Edits to a minibinder against dihydrofolate reductase

The target was dihydrofolate reductase from Loigolactobacillus coryniformis.

Target sequence: MTIAFMWAEARDHLIGANGHLPWHLPADLQHFKQTTLNQIVVMGRKTYAGMGKPLPGRTNIVLSQQVDYPVAPGVILLNNVAAVLDYASAHPQQETIIIGGAQIFALFKEYVTRLYVTEIDATFSGDTYMPALDWSAFKRVAFQAGEIDTKNKYPYSFATYQRRDE

Starting binder sequence: MEELKEEVDEKVEEAMEKVREAKERGEDAEAEAERLGRIMFRLRFGYMDPAELEEIRRELEEILQ

The two are predicted to dock like this:
Amino acid sequence: MTIAFMWAEARDHLIGANGHLPWHLPADLQHFKQTTLNQIVVMGRKTYAGMGKPLPGRTNIVLSQQVDYPVAPGVILLNNVAAVLDYASAHPQQETIIIGGAQIFALFKEYVTRLYVTEIDATFSGDTYMPALDWSAFKRVAFQAGEIDTKNKYPYSFATYQRRDE
Amino acid sequence: MEELKEEVDEKVEEAMEKVREAKERGEDAEAEAERLGRIMFRLRFGYMDPAELEEIRRELEEILQ
Repeated sequence: MTIAFMWAEARDHLIGANGHLPWHLPADLQHFKQTTLNQIVVMGRKTYAGMGKPLPGRTNIVLSQQVDYPVAPGVILLNNVAAVLDYASAHPQQETIIIGGAQIFALFKEYVTRLYVTEIDATFSGDTYMPALDWSAFKRVAFQAGEIDTKNKYPYSFATYQRRDE
Repeated sequence: MEELKEEVDEKVEEAMEKVREAKERGEDAEAEAERLGRIMFRLRFGYMDPAELEEIRRELEEILQ
């Protein structure tokens, strides 16, 4: 099974502000869609609520300790990390991509083997940060520098990291 | 669909500028900033259909008024 993280961060590992994004970067929206399509996405309640509806073309998992948390038809509610790992093991041809928030990333730090990172080289005000990762355990396997244009107004890059073989 | 996505992107940029300018004038724009932030969050995860994009466009128009 493959457990992956996908997130976008600004300087100082900022990923959000009051449950929102402090930036608008259309290239990243497309990158997120292309990377997650046909895969399994795992999210917490706040991320799920913020989306407004489940992501089409993907298996949507909401992770919550609330056993009766309401989810839309077709969305899978799981109550703990072990249940998510079991689901991922049963679907070895898909990646299980954790998409946030910070608390959900933290729960899977020990299991993650692949990182999809959008790095935005700009500073914003916010209150939510990506949990610390042991970056020495990963090597960069793909990199694409973005171009600033009329729609994408910050320097950015897309990087993929893979956990090193032990 | 592409025209609506372009319009929404454009209105997001306009709304961001409006909120920034209001804060520079010392005006209270926190409600608008929060609405805009939620819109940008929805767009980040978006696989949006036309009806959802139209809803977002209308919400942006309210911020821009």

All structures and effects on binding described here were computed, and none was measured experimentally.

The first round introduced Arg42Ser into helix 2 of the starting binder, the initial template, and predicted binding was essentially unchanged. The arginine had grazed target Gly50 and Met51, whereas serine hydrogen-bonded to the Gly50 backbone. Loss of the salt bridge between binder Glu13 and target Lys153 may have offset this gain. The edit was not kept.

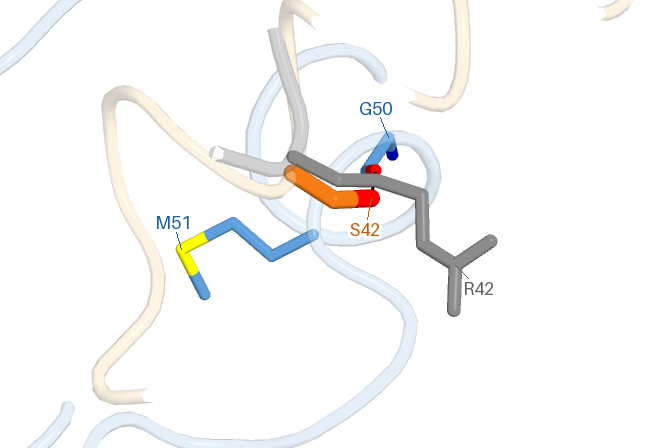
Arg42Ser beside target Gly50 and Met51, with the old side chain in gray, the new one in orange and target residues in blue. Dashes in these pictures mark polar contacts in a single prediction; a bond that most other predictions lack is treated as absent in the text.

Tyr47Trp, in the loop after helix 2, also left predicted binding about the same and was set aside. Tyrosine had rested against target Pro56, but the larger indole found no lasting partner, although binder Met16 gained contact with target Trp23.

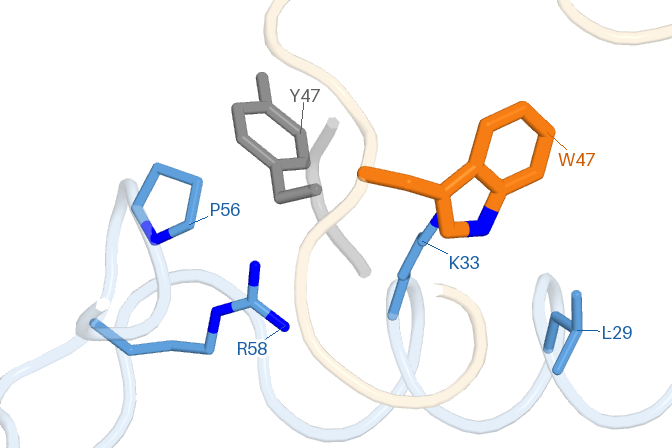
Tyr47Trp with target Leu29, Lys33, Pro56 and Arg58.

Leu43Phe, in helix 2, was predicted to weaken binding and was discarded. Leucine had only brushed target His24 and Leu29, yet the edited binder could not be placed reliably. A rigid aromatic ring may have fitted poorly at this margin of the interface.

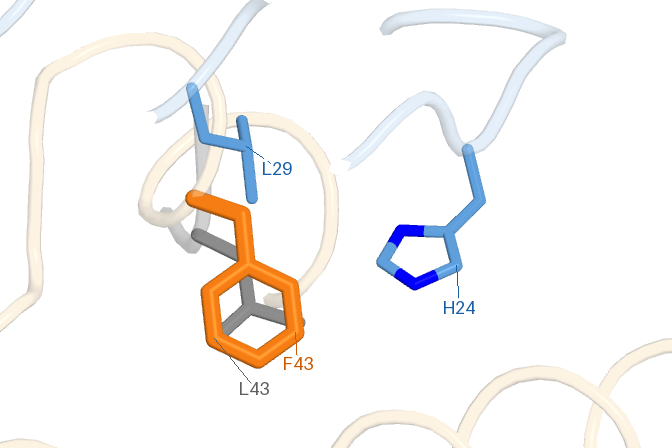
Leu43Phe near target His24 and Leu29.

With Val12His in helix 1, predicted binding was weaker, and the template stood. Valine had lain against target His24, and the variant had no well-defined binding mode, possibly because an imidazole needed more room.

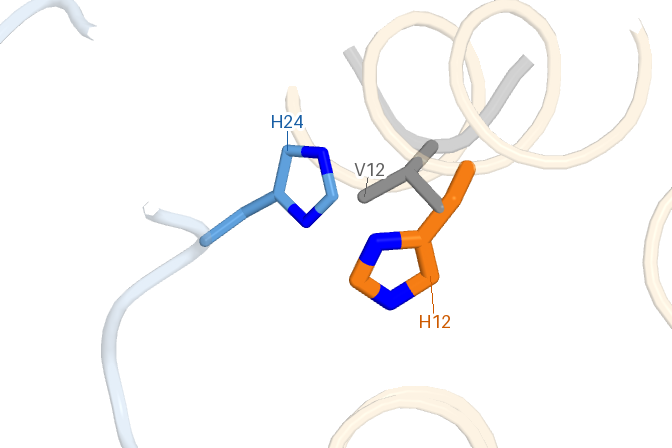
Val12His beside target His24.

Round five combined Val12Arg with Arg44Lys, and predicted binding was far weaker. In the template, Arg44 reached from helix 2 among target Leu21, Leu29 and Phe32 to form a salt bridge with Asp28. The variant gave no dependable complex and was dropped. Lysine retained the charge but lacked the flat guanidinium suited to pairing with a carboxylate, while Arg12 may have crowded target His24. Either could have been responsible.

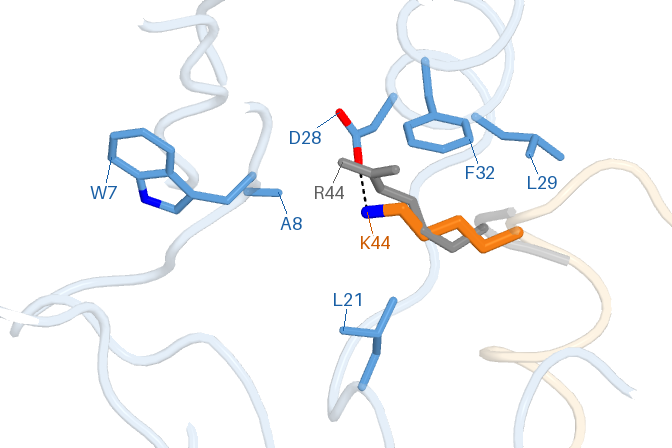
Arg44Lys among target Leu21, Asp28, Leu29 and Phe32.

Glu6Gln, in helix 1, made little difference to predicted binding and was not adopted. The neutral amide preserved contact with target Lys151 but gave up the salt bridge, suggesting that this charge pair contributed little.

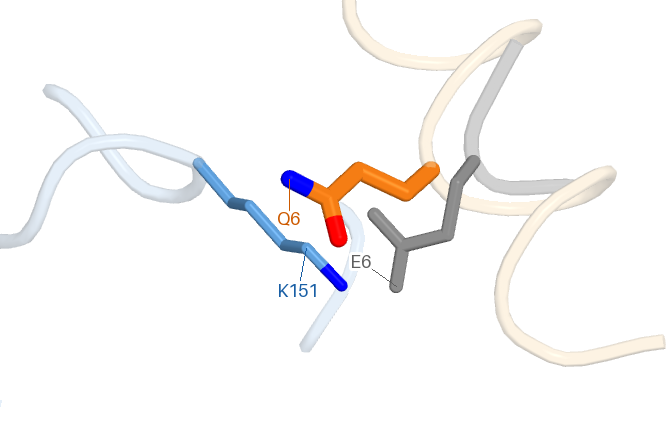
Glu6Gln next to target Lys151.

Phe45Lys, in helix 2, was predicted to weaken binding. Phenylalanine had occupied a hydrophobic patch formed by target Phe32, Met51 and Ile99, and with lysine the binder's placement became uncertain. Burying a charge there was probably costly, and the template kept Phe45.

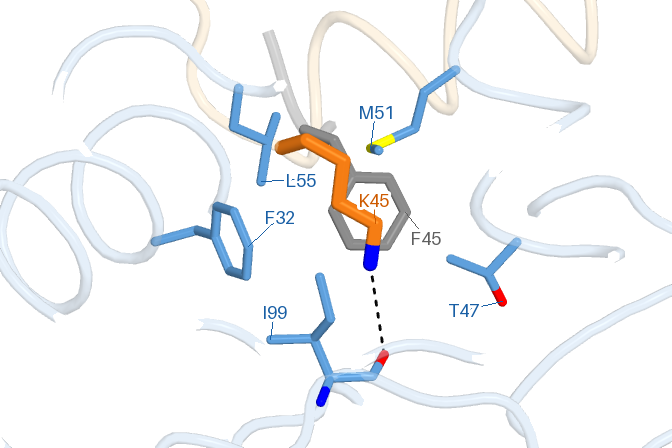
Phe45Lys with target Phe32, Met51, Leu55 and Ile99.

Predicted binding held about level with Val12Thr, which was not carried forward. Threonine, branched like valine and similar in size, maintained the contact with target His24, while binder Arg42 gained one with target Met51. The site appeared to tolerate polarity in a small side chain.

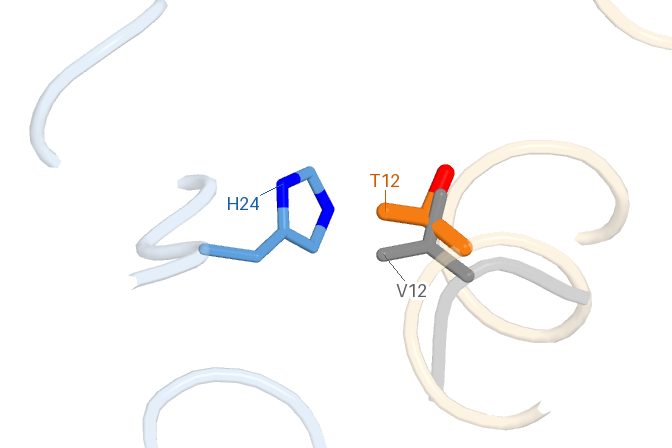
Val12Thr beside target His24.

Round nine tested Glu6Trp, for which predicted binding was weaker, leaving the template unchanged. Glutamate had paired with target Lys151, and no reliable arrangement emerged with tryptophan. Because glutamine had been tolerated, bulk or hydrophobicity was a likelier cause than lost charge.

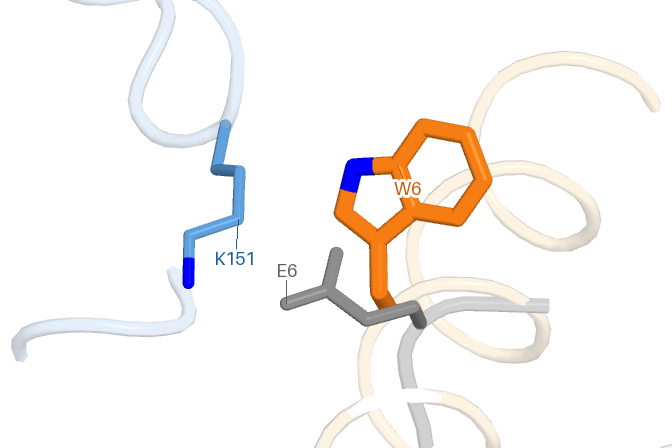
Glu6Trp next to target Lys151.

Met40Leu, in helix 2, was predicted to strengthen binding and entered the template. Leucine kept methionine's contacts with target Trp23 and His24 and added Leu21. Binder Gly37 also formed a backbone-to-backbone hydrogen bond with target Leu21, and binder Phe45 reached target Leu55, although binder Glu13 lost its salt bridge to target Lys153. The shorter, branched side chain may have seated the helix more snugly.

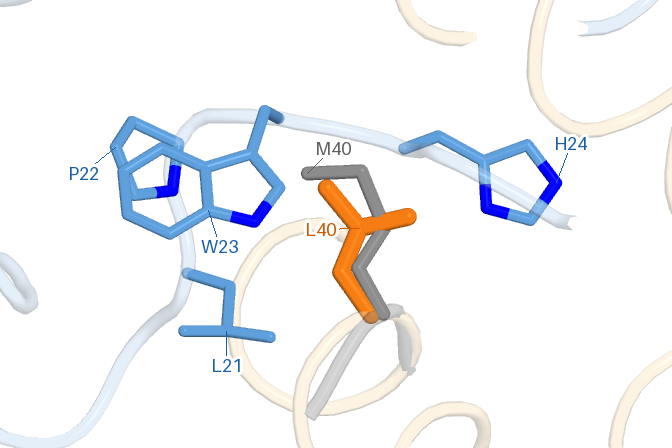
Met40Leu with target Leu21, Pro22, Trp23 and His24.

Asp9Pro and Arg44Tyr together made predicted binding far weaker, and neither was retained. Binder Asp9 had hydrogen-bonded to target His24, and Arg44 had paired with target Asp28, but the variant could not be positioned with confidence. Proline could have distorted helix 1, and tyrosine could not supply a positive charge. Their contributions were not separated.

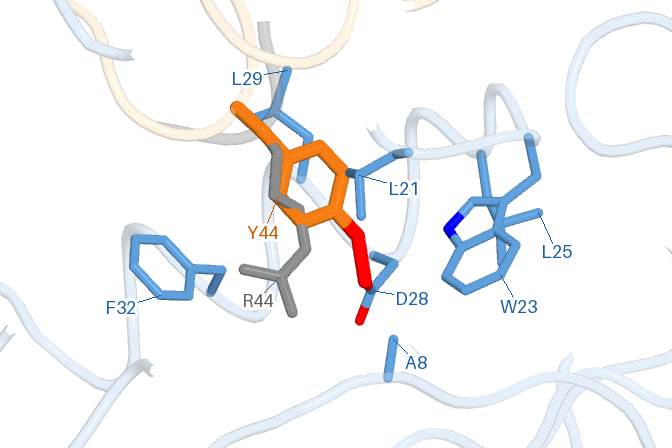
Arg44Tyr among target Leu21, Asp28, Leu29 and Phe32.

Round twelve paired Glu34Arg with Phe45Val, both in helix 2, and predicted binding was weaker. Arginine only skimmed target His20, against which glutamate had packed. Valine still met target Phe32, Met51 and Leu55 but fell short of Ile99. Reduced packing at either site may have outweighed the restored salt bridge between binder Glu13 and target Lys153, and both edits were dropped.

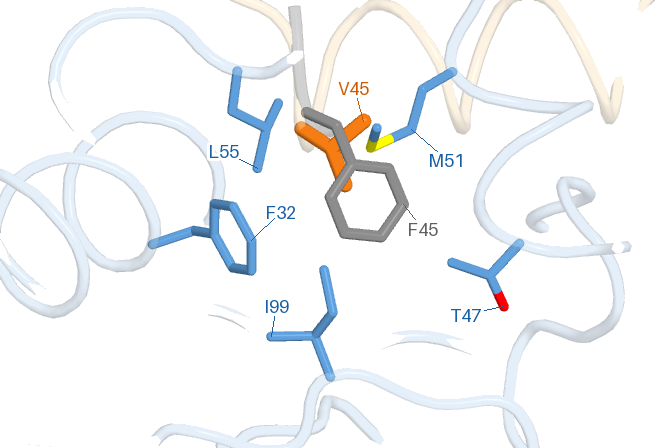
Phe45Val with target Phe32, Met51, Leu55 and Ile99.

With Glu34Asp, predicted binding was stronger, and the variant became the template. Glutamate had simply rested against target His20, whereas aspartate added hydrogen bonds to it, including one involving backbone. Shortening the side chain by one methylene apparently improved the geometry while preserving the charge.

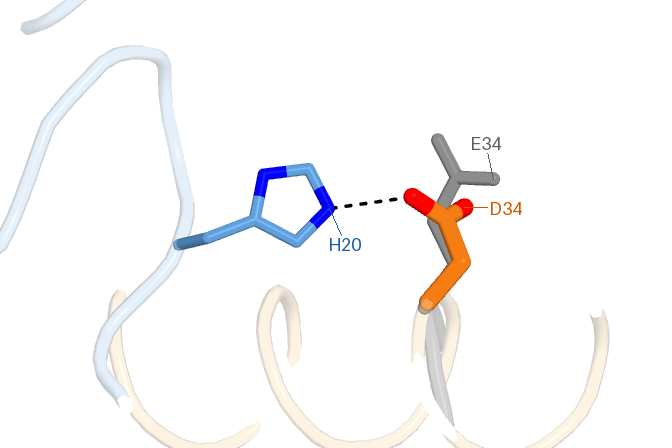
Glu34Asp beside target His20.

Glu13Tyr, in helix 1, was predicted to strengthen binding and was carried forward. Glutamate had contacted only target Lys153. Tyrosine kept that contact, lay against target His24 and hydrogen-bonded to the backbones of target His24 and Lys151. A ring bearing a hydroxyl seemed well suited to bridging these two loops.

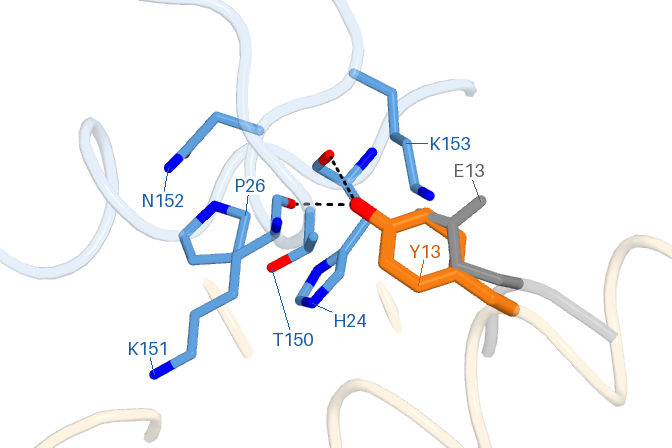
Glu13Tyr with target His24, Lys151 and Lys153.

When Leu40Trp was combined with Tyr47Val, predicted binding was far weaker, and the template stood. Leucine had fitted against target Leu21, Trp23 and His24, while Tyr47 had no consistent partner in this template. No trustworthy complex was obtained. Crowding by the indole was a plausible cause, though the loop edit could also have contributed.

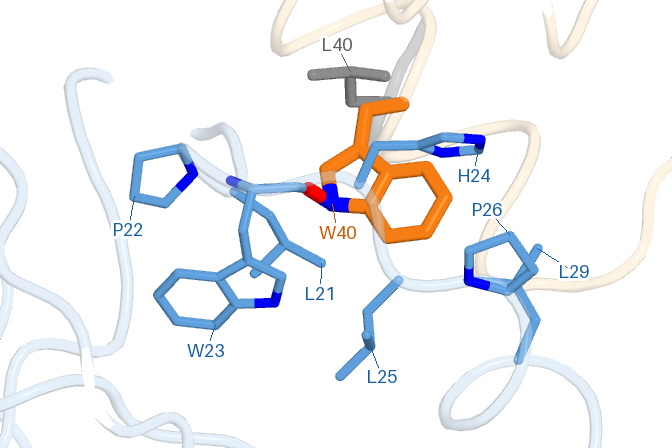
Leu40Trp with target Leu21, Trp23 and His24.

Round sixteen introduced Val12Ser and Gly46Ser, and predicted binding was stronger, so both joined the template. Ser12 still touched target His24, and position 46 had no persistent target contact before or after. Binder Asp9 gained packing against target His24 and Pro26, while binder Leu40 lost contact with target Trp23. A smaller residue 12 may have let helix 1 settle closer, or replacing glycine may have steadied helix 2, but neither edit was tested alone.

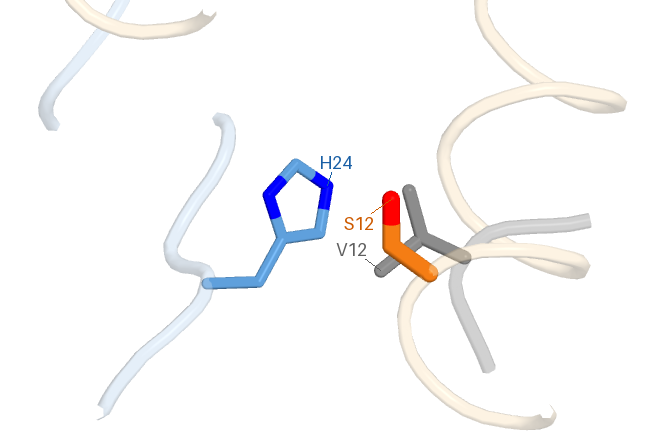
Val12Ser beside target His24.

The loop edits Tyr47Val and Met48Leu were together predicted to weaken binding and were rejected. Tyr47 had by now settled against target Pro26 and Leu29, and Met48 against target Gln30 and Lys33. Valine met target Pro56 instead, and leucine found no stable partner. Binder Phe45 lost target Leu55, and binder Asp49 lost its salt bridge to target Lys53. New packing by binder Tyr13, Leu40 and Phe41 apparently did not compensate.

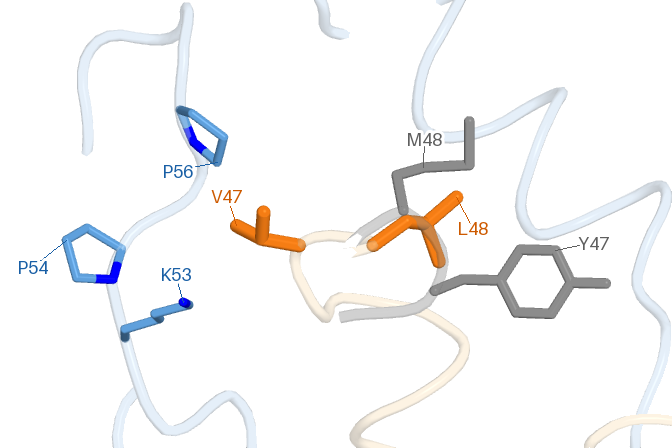
Tyr47Val and Met48Leu with target Lys53, Pro54 and Pro56, the old binder superimposed on the new pose.

Glu59Gln, in helix 3, had no appreciable effect on predicted binding and was not kept. Neither side chain engaged the target consistently, which probably explained why the charge mattered little.

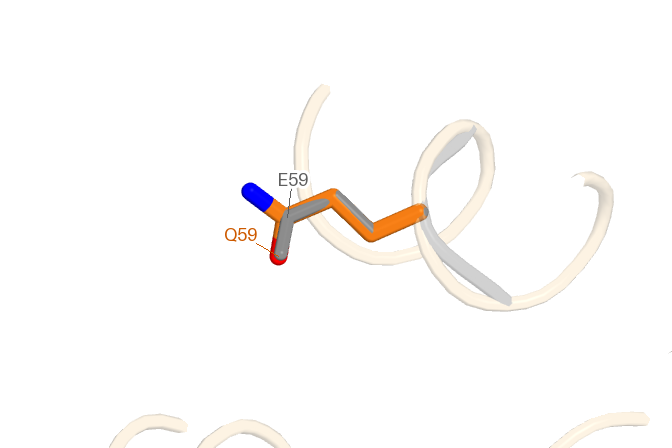
Glu59Gln, with no target residue near enough to be drawn.

Gly37Val in helix 2 and Asp49Trp in the following loop gave weaker predicted binding and were discarded. Val37 preserved the backbone hydrogen bond to target Leu21 and added packing against it and His20, but binder Asp34 lost its packing and backbone hydrogen bond with target His20. Trp49 exchanged the salt bridge to target Lys53 for contacts with target Lys33 and Pro56. Either loss may have outweighed the gains, which included a hydrogen bond from binder Arg38 to target His20.

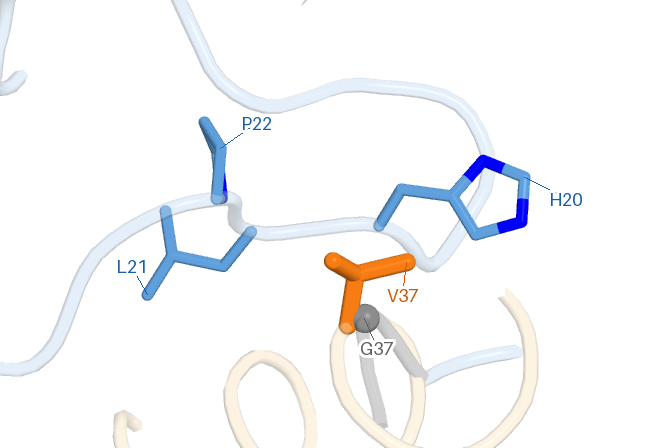
Gly37Val with target His20, Leu21 and Pro22.

The best design was the template from round sixteen, carrying Val12Ser, Glu13Tyr, Glu34Asp, Met40Leu and Gly46Ser. Its predicted binding was far stronger than that of the starting binder, and its interface was modeled with confidence.

Final binder sequence: MEELKEEVDEKSYEAMEKVREAKERGEDAEAEADRLGRILFRLRFSYMDPAELEEIRRELEEILQ

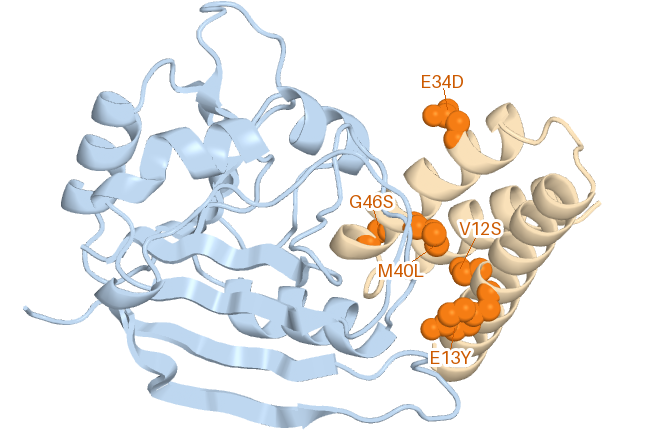
The final complex, with the target in pale blue, the binder in pale orange and side chains that differ from the start as orange spheres.

Overall, the predictions favored an interface centered on binder helix 2, with arginine at 44 to pair with target Asp28 and phenylalanine at 45 against target Phe32, Met51 and Leu55. Along the target loop from Gly19 to His24, they favored a close fit from binder Asp34 and Leu40, accompanied by Phe41 and the backbone of Gly37. On helix 1, they preferred a small residue at 12 and a tyrosine at 13 able to hydrogen-bond to target backbone, with Asp9 engaging target His24. Binder Tyr47, Met48 and Asp49 extended the interface through packing and a salt bridge to target Lys53.

The predictions disfavored lysine at binder position 45 and bulkier rings at 6, 12 and 43. Paired edits also argued, less directly, against replacing Arg44, shrinking Phe45, enlarging residue 37 or 40, placing proline in helix 1 or disturbing the loop contacts. Charge at 6 and 59 appeared dispensable, and the predicted gains came with closely fitting side chains and well-placed hydrogen bonds around target His20, Leu21 and His24.